Arginine is the signature residue of this site, recurring along a helix and the loop that follows it, near a stretch of nonpolar and acidic side chains. The target is a DUF2849 domain-containing protein from Alphaproteobacteria, or possibly one domain of it.

Target sequence: MARAFRPVVLTANDLVEGDVVWWTGTVWSRDVAEAAVFETPEAAEAAEAALNTPEHAACTVGIVRVEVEMRDGAPFPTLRREQIRAERRPTFDYLPTSKVSEAA

The starting binder, a helical minibinder of 90 residues: SSEFERRLQRLIDRQAEDHPDPKFRHKLFRAFDIIVAGRKNKKFLRTIEKYIKKLEKLQRKDDKDGILKLIKDLVKDYKKFLKKKAKELQ

Folding the sequences together gives this model.
Amino acid sequence: MARAFRPVVLTANDLVEGDVVWWTGTVWSRDVAEAAVFETPEAAEAAEAALNTPEHAACTVGIVRVEVEMRDGAPFPTLRREQIRAERRPTFDYLPTSKVSEAA
Amino acid sequence: SSEFERRLQRLIDRQAEDHPDPKFRHKLFRAFDIIVAGRKNKKFLRTIEKYIKKLEKLQRKDDKDGILKLIKDLVKDYKKFLKKKAKELQ
Repeated sequence: MARAFRPVVLTANDLVEGDVVWWTGTVWSRDVAEAAVFETPEAAEAAEAALNTPEHAACTVGIVRVEVEMRDGAPFPTLRREQIRAERRPTFDYLPTSKVSEAA
Repeated sequence: SSEFERRLQRLIDRQAEDHPDPKFRHKLFRAFDIIVAGRKNKKFLRTIEKYIKKLEKLQRKDDKDGILKLIKDLVKDYKKFLKKKAKELQ
């Protein structure tokens, strides 16, 4: 029985703003749904090597491959840590309390 | 080095999982990545070791504001280091 191959995406953190970013093939995006999906280890390694430049090192840190599965046509990380990294929506529970609510 | 990275990863993940703000979690993930990357360079290693000690102290106190301030300083030092490295390549 052959093991299922899991595609990967490339992720990093933006050095200036700190946001988690995902490589689209041309730019870094904050939305994992826009990530380029690499179907083979060879393609992923080539893409990762192409990002190993001073230009990318000046704006990102921690470039790494992350396993995903496809859900509704978009990549979804398989590891909980990477699912947490992909999360972008704040909740009101961590915001300043009534003052923020007044602004809404 | 692998053991060090696993310990640091666990510390960062614990702080990130306890905080609901994605921006705080993302800054912790960036700090981890800077520490791992910075430790690979002998010229920056001493700076990284100093930050690790401070981070561990602040984590023991559960001082999240102090951790954020320390991370801002780490980013500043890492950026300065990258500029020096780029000039060395001339």

All structures and binding effects here come from computation, not from experiment. Each design adds mutations to the template, the best binder so far. The first template is the starting binder, which has no reliably predicted position on the target.

## Design 1: P20G

Imagine a binder that differs from the template only by P20G. How would its affinity compare?

Result: Lower predicted affinity. Binder Pro20 lies in the loop before helix 2, and glycine may make that loop too flexible. Neither version docks convincingly, so contacts cannot confirm this.

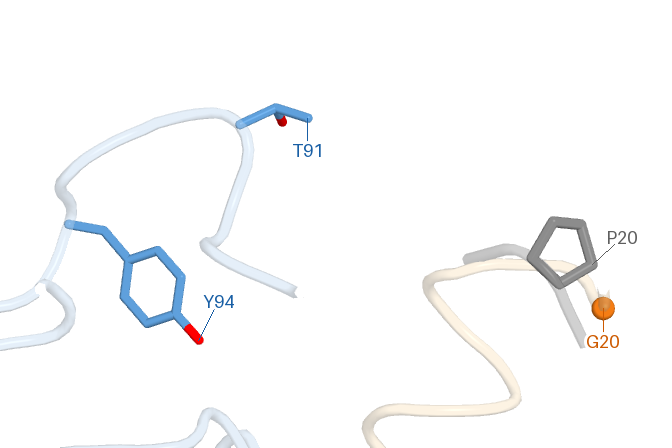
P20G near target Thr91 and Tyr94, with the old side chain gray, the new one orange and target residues blue. Dashes in these pictures mark polar contacts in a single prediction; a bond that most other predictions lack is treated as absent in the text.

## Design 2: E17Y/K23R/F29D

Is E17Y/K23R/F29D worth making?

Result: Probably not; binding is predicted to fall. The binder's loop trades an acid for a ring, while helix 2 swaps one base for another and a ring for an acid. With no dependable pose, no single mutation can be blamed.

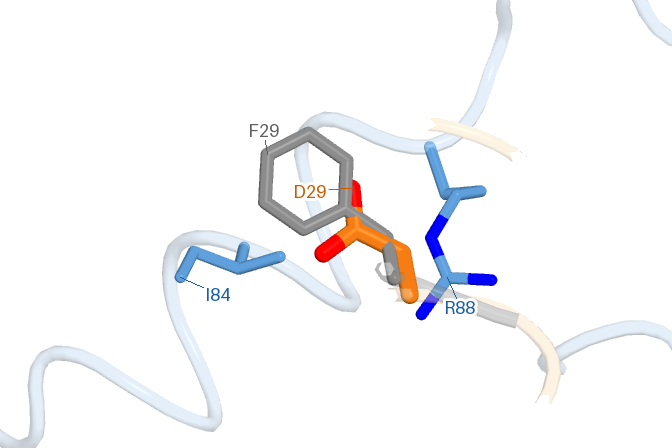
F29D near target Ile84 and Arg88, with the two designs superimposed.

## Design 3: R25A

How would you characterise the outcome of R25A?

Result: Impaired binding is predicted. Alanine removes a long, positive side chain from binder helix 2. The placement is uncertain before and after, so no particular lost contact can be named.

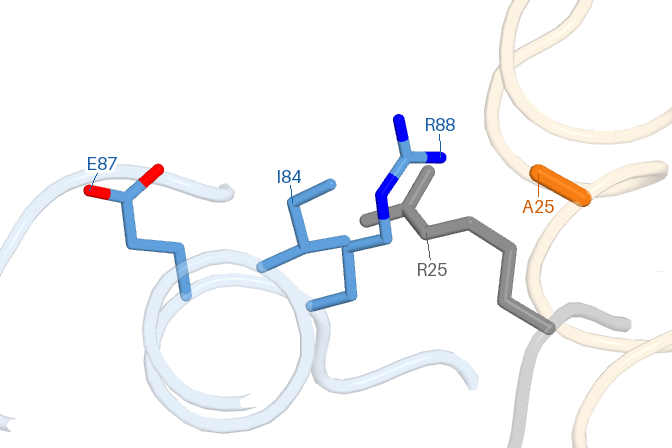
R25A near target Ile84, Glu87 and Arg88.

## Design 4: R25K/D33Y/Y78F

Briefly, what does R25K/D33Y/Y78F do to binding?

Result: It lowers predicted binding. Binder helix 2 gets a shorter base and a bulky ring, and helix 4 loses a hydroxyl. The complex remains ill-defined, and the three effects cannot be separated.

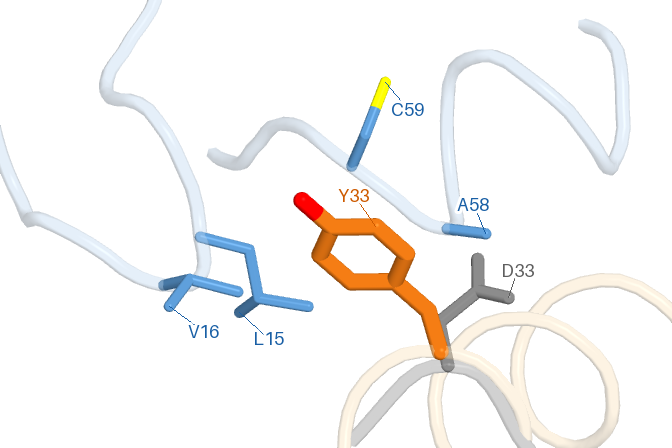
D33Y near target Leu15, Val16, Ala58 and Cys59, with the two designs superimposed.

## Design 5: L82F

Suppose only L82F is introduced. How does affinity compare with the template's?

Result: It is expected to be lower. This position in binder helix 4 stays hydrophobic but grows larger and stiffer. There are no trustworthy contacts to explain the decline.

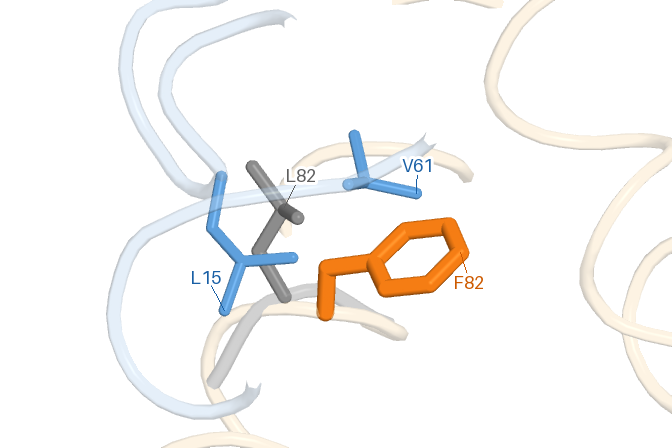
L82F near target Leu15 and Val61, with the two designs superimposed.

## Design 6: D33P

Would D33P be worthwhile?

Result: Probably not, as weaker binding is predicted. Proline lacks the backbone NH that a helix needs and may distort binder helix 2, although neither design has a settled pose in which to judge this.

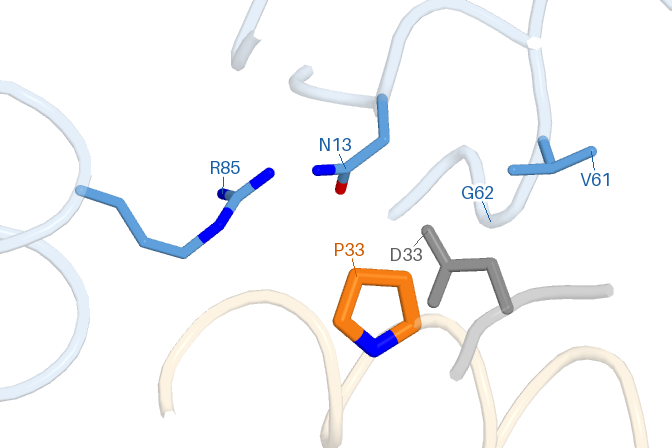
D33P near target Asn13, Val61, Gly62 and Arg85.

## Design 7: L82D

What is the binding outcome of L82D?

Result: Impaired binding, by prediction, again without a reliable pose. Both a ring and an acid fare worse than binder Leu82, perhaps because leucine better suits the binder's own helix packing.

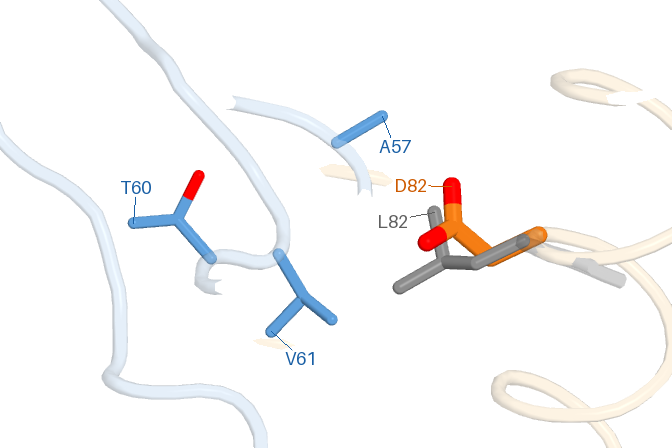
L82D near target Ala57, Thr60 and Val61, with the two designs superimposed.

## Design 8: P22V

In short, how does P22V affect binding?

Result: It improves predicted binding, and this design becomes the template. A well-defined pose appears, with binder Val22, at the start of helix 2, resting against target Arg88 and Arg89. Arginine's long stem offers a surface for a small hydrophobic group. Replacing proline also frees the backbone, so either effect may contribute.

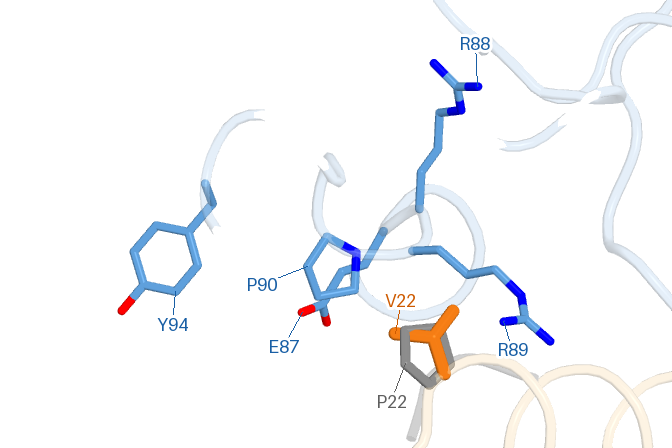
P22V near target Glu87, Arg88, Arg89, Pro90 and Tyr94.

## Design 9: V22Y/R25M/A37D

Picture the template with V22Y/R25M/A37D. Is its affinity higher, lower or comparable?

Result: Far lower, in the prediction, and the pose becomes uncertain. All three mutations lie in binder helix 2. Tyrosine replaces the compact valine against target Arg88 and Arg89, methionine cannot keep the salt bridge to target Glu87, and aspartate puts a charge where alanine grazed target Val61. Any of them could be responsible.

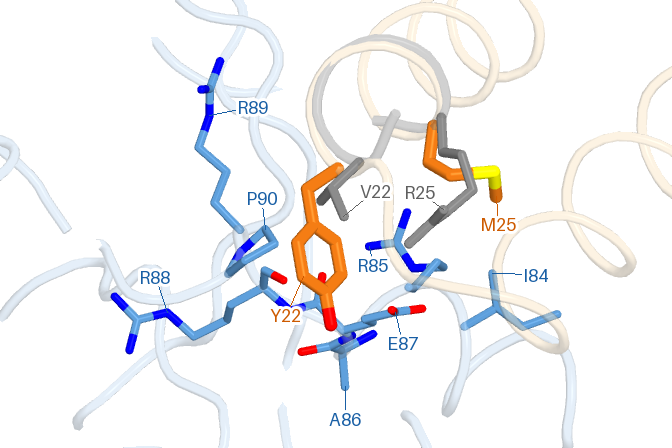
V22Y and R25M near the target stretch from Ile84 to Pro90, with the two designs superimposed.

## Design 10: R30Q

Does R30Q pay off?

Result: Probably, yes. A gain in binding is predicted, and the mutation is kept. In helix 2, binder Arg30 lies against target Asn13, Leu15 and Gly18 and hydrogen-bonds to the backbone of Leu15 and Val16. Glutamine stays against target Asn13 and Gly18 but bonds to the backbone of Asp14 and Leu15. A shorter, neutral amide may fit this turn more comfortably while still satisfying its backbone.

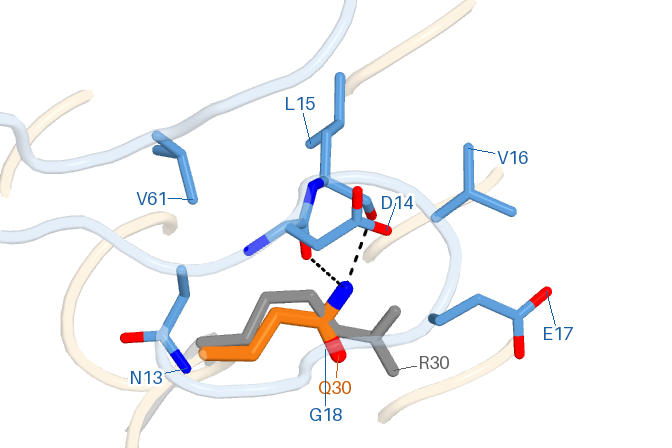
R30Q near the target stretch from Asn13 to Gly18, and Val61.

## Design 11: F29L

How would you describe binding after F29L?

Result: Severely impaired, according to the prediction, with no dependable pose left. Binder Phe29, in the middle of helix 2, lies against Ile84 and Arg85 of the target helix. Leucine is also hydrophobic, so the loss suggests that this surface needs the breadth and flatness of a ring.

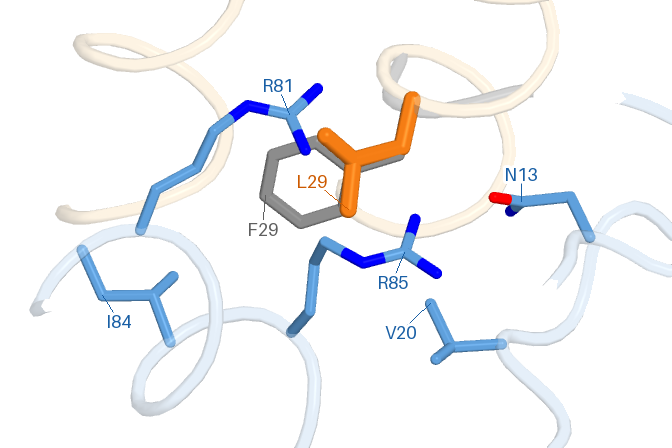
F29L near target Asn13, Val20, Arg81, Ile84 and Arg85, with the two designs superimposed.

## Design 12: D33A

Briefly, what follows from D33A?

Result: Predicted binding improves, and D33A joins the template. Binder Asp33 sits against target Val61 and Gly62, whereas alanine touches only Val61. Taking a charge off this nonpolar patch plausibly helps, and alanine suits a helix, unlike the proline tried earlier.

Other contacts shift too. Binder Gln30 moves a backbone hydrogen bond from target Asp14 to Val16, and binder Lys79 meets that valine. Binder Asp13 loses its salt bridge to target Arg81, and binder His26 loses a backbone hydrogen bond to target Asn13.

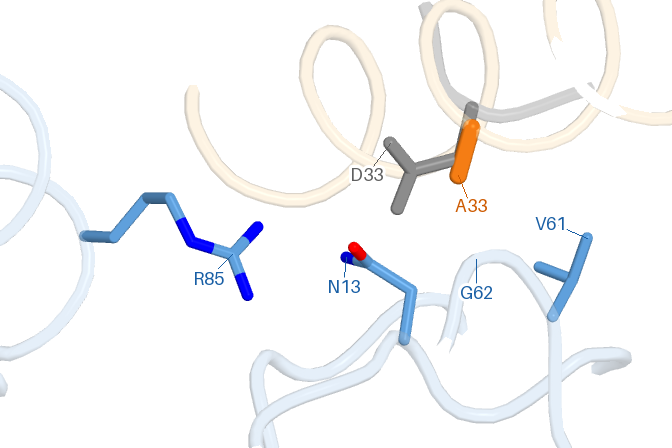
D33A near target Asn13, Val61, Gly62 and Arg85.

## Design 13: F32E

Consider a binder differing only by F32E. How would its affinity compare?

Result: Higher predicted affinity, so this is the new template. Binder Phe32, in helix 2, makes no lasting target contact, but glutamate forms a salt bridge with target Arg81. Binder Asp13 regains its bridge to that arginine, and binder Phe29 now leans on it too. Surrounding the arginine with acids and a ring likely accounts for the gain.

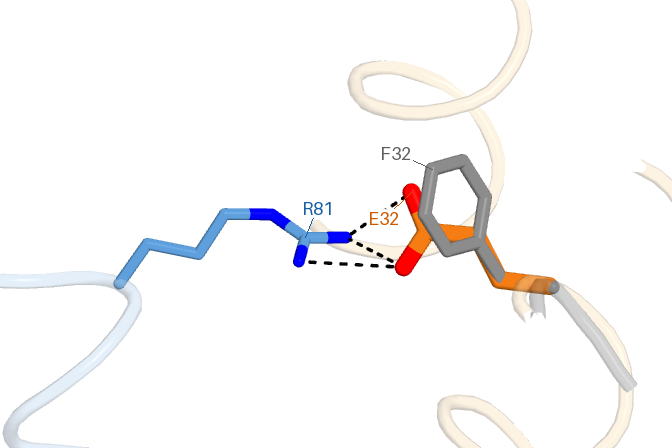
F32E beside target Arg81.

## Design 14: E32L

Is there a case for E32L?

Result: Probably not; binding is predicted to drop, and glutamate stays. Leucine only brushes target Arg81, the salt bridge disappears, and binder Phe29 loses its contact there. A new hydrogen bond from binder Lys27 to the backbone of target Glu17 does not make up for this. With both hydrophobic residues behind glutamate, charge appears to be what matters.

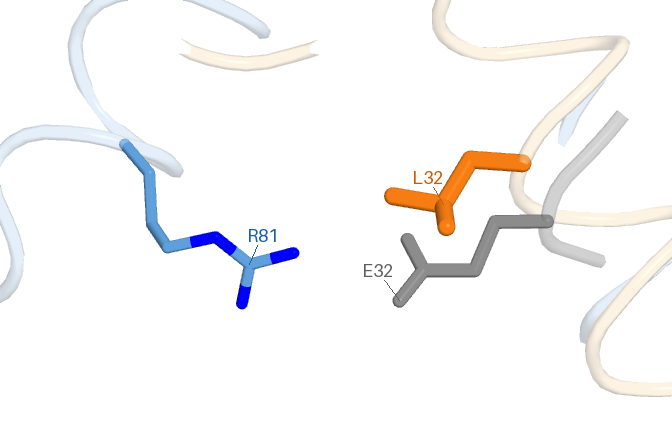
E32L beside target Arg81.

## Design 15: L11T

Characterise the effect of L11T on binding.

Result: Predicted binding is about unchanged, and the template stands. Neither leucine nor threonine at this position in binder helix 1 engages the target steadily. Elsewhere, binder Ile34 gains contact with target Leu15 while binder Phe29 leaves target Val20, with no evident net effect.

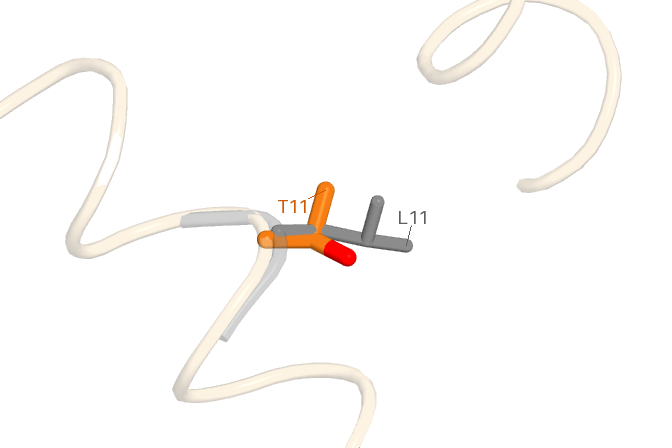
L11T, with no target residue close enough to be drawn.

## Design 16: R25L

In brief, what does R25L mean for binding?

Result: It sharply weakens predicted binding, and the pose is no longer reliable. Binder Arg25 forms a salt bridge with target Glu87, which leucine cannot do. This single mutation points to that charge pair as an anchor. It agrees with the earlier losses involving alanine and methionine; lysine, tried only alongside other mutations, remains unproven.

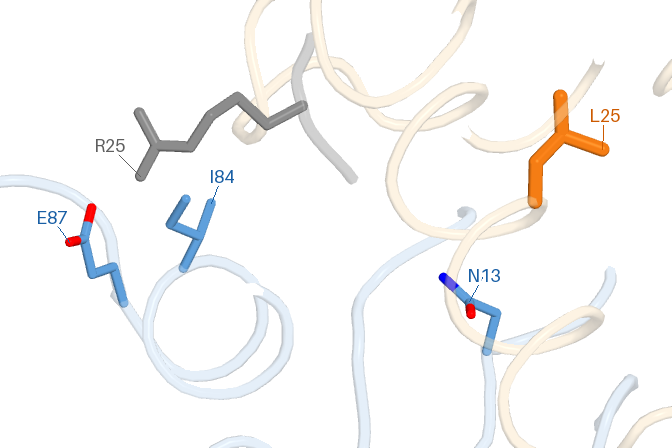
R25L near target Asn13, Ile84 and Glu87, with the two designs superimposed.

## Design 17: A16T/K27R/K79R

Imagine the template carrying A16T/K27R/K79R. Where would its affinity stand?

Result: Higher in the prediction, and all three mutations are kept. In binder helix 2, Lys27 only skims target Val16 and Glu17, while arginine hydrogen-bonds to the backbone of both and lies along Glu17. Binder Thr16 in helix 1 grazes target Ile84 as alanine did, and binder Arg79 in helix 4 keeps lysine's contacts with target Leu15 and Val16.

Binder Ile34 gains target Leu15 and binder Phe29 loses target Val20, as also happens with the neutral L11T. The reach and extra hydrogen-bond donors of binder Arg27 offer a plausible explanation, but no design isolates it.

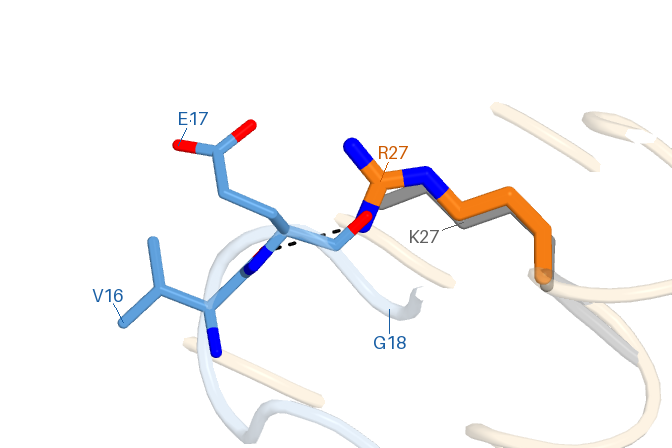
K27R near target Val16, Glu17 and Gly18.

## What the target asks for

The best design overall is the last, carrying A16T/P22V/K27R/R30Q/F32E/D33A/K79R. Its interface is confidently modelled, and its predicted binding is far better than the starting binder's.

Final sequence: SSEFERRLQRLIDRQTEDHPDVKFRHRLFQAEAIIVAGRKNKKFLRTIEKYIKKLEKLQRKDDKDGILKLIKDLVKDYRKFLKKKAKELQ

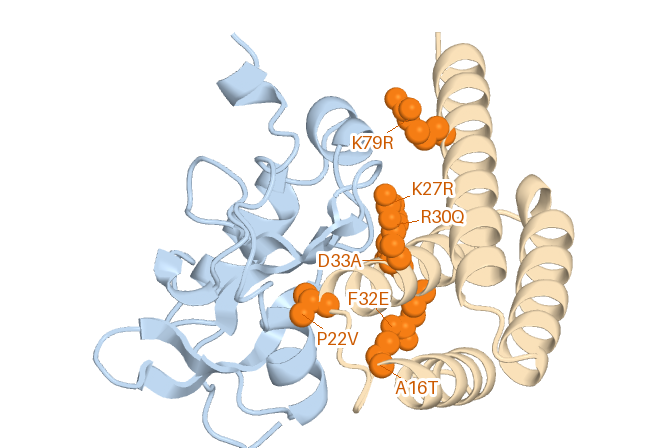
The final complex, with the target pale blue, the binder pale orange and side chains that differ from the start as orange spheres.

The predictions favor an interface carried by binder helix 2. Facing the target's arginine-rich stretch, they favor a compact hydrophobic Val22 against target Arg88 and Arg89, a positive Arg25 for target Glu87, and an aromatic Phe29 across target Arg81, Ile84 and Arg85. An acidic Glu32, supported by Asp13 from binder helix 1, pairs with target Arg81.

Along the target segment from Leu15 to Val20, the favored design offers hydrogen bonds to the backbone, through binder Gln30, Arg27, Lys23 and His26. Binder Lys23 also pairs with target Asp19, though it sits near the like charge of target Arg89. The nonpolar patch of target Leu15, Val16 and Val61 takes a small binder Ala33, with binder Ile34, Tyr78 and Arg79 covering the rest.

The predictions most strongly disfavor trading binder Arg25 or Phe29 for leucine. They also argue against hydrophobic residues at binder position 32, proline at 22, arginine at 30, aspartate or proline at 33 and, on weaker evidence, replacing binder Pro20 or Leu82.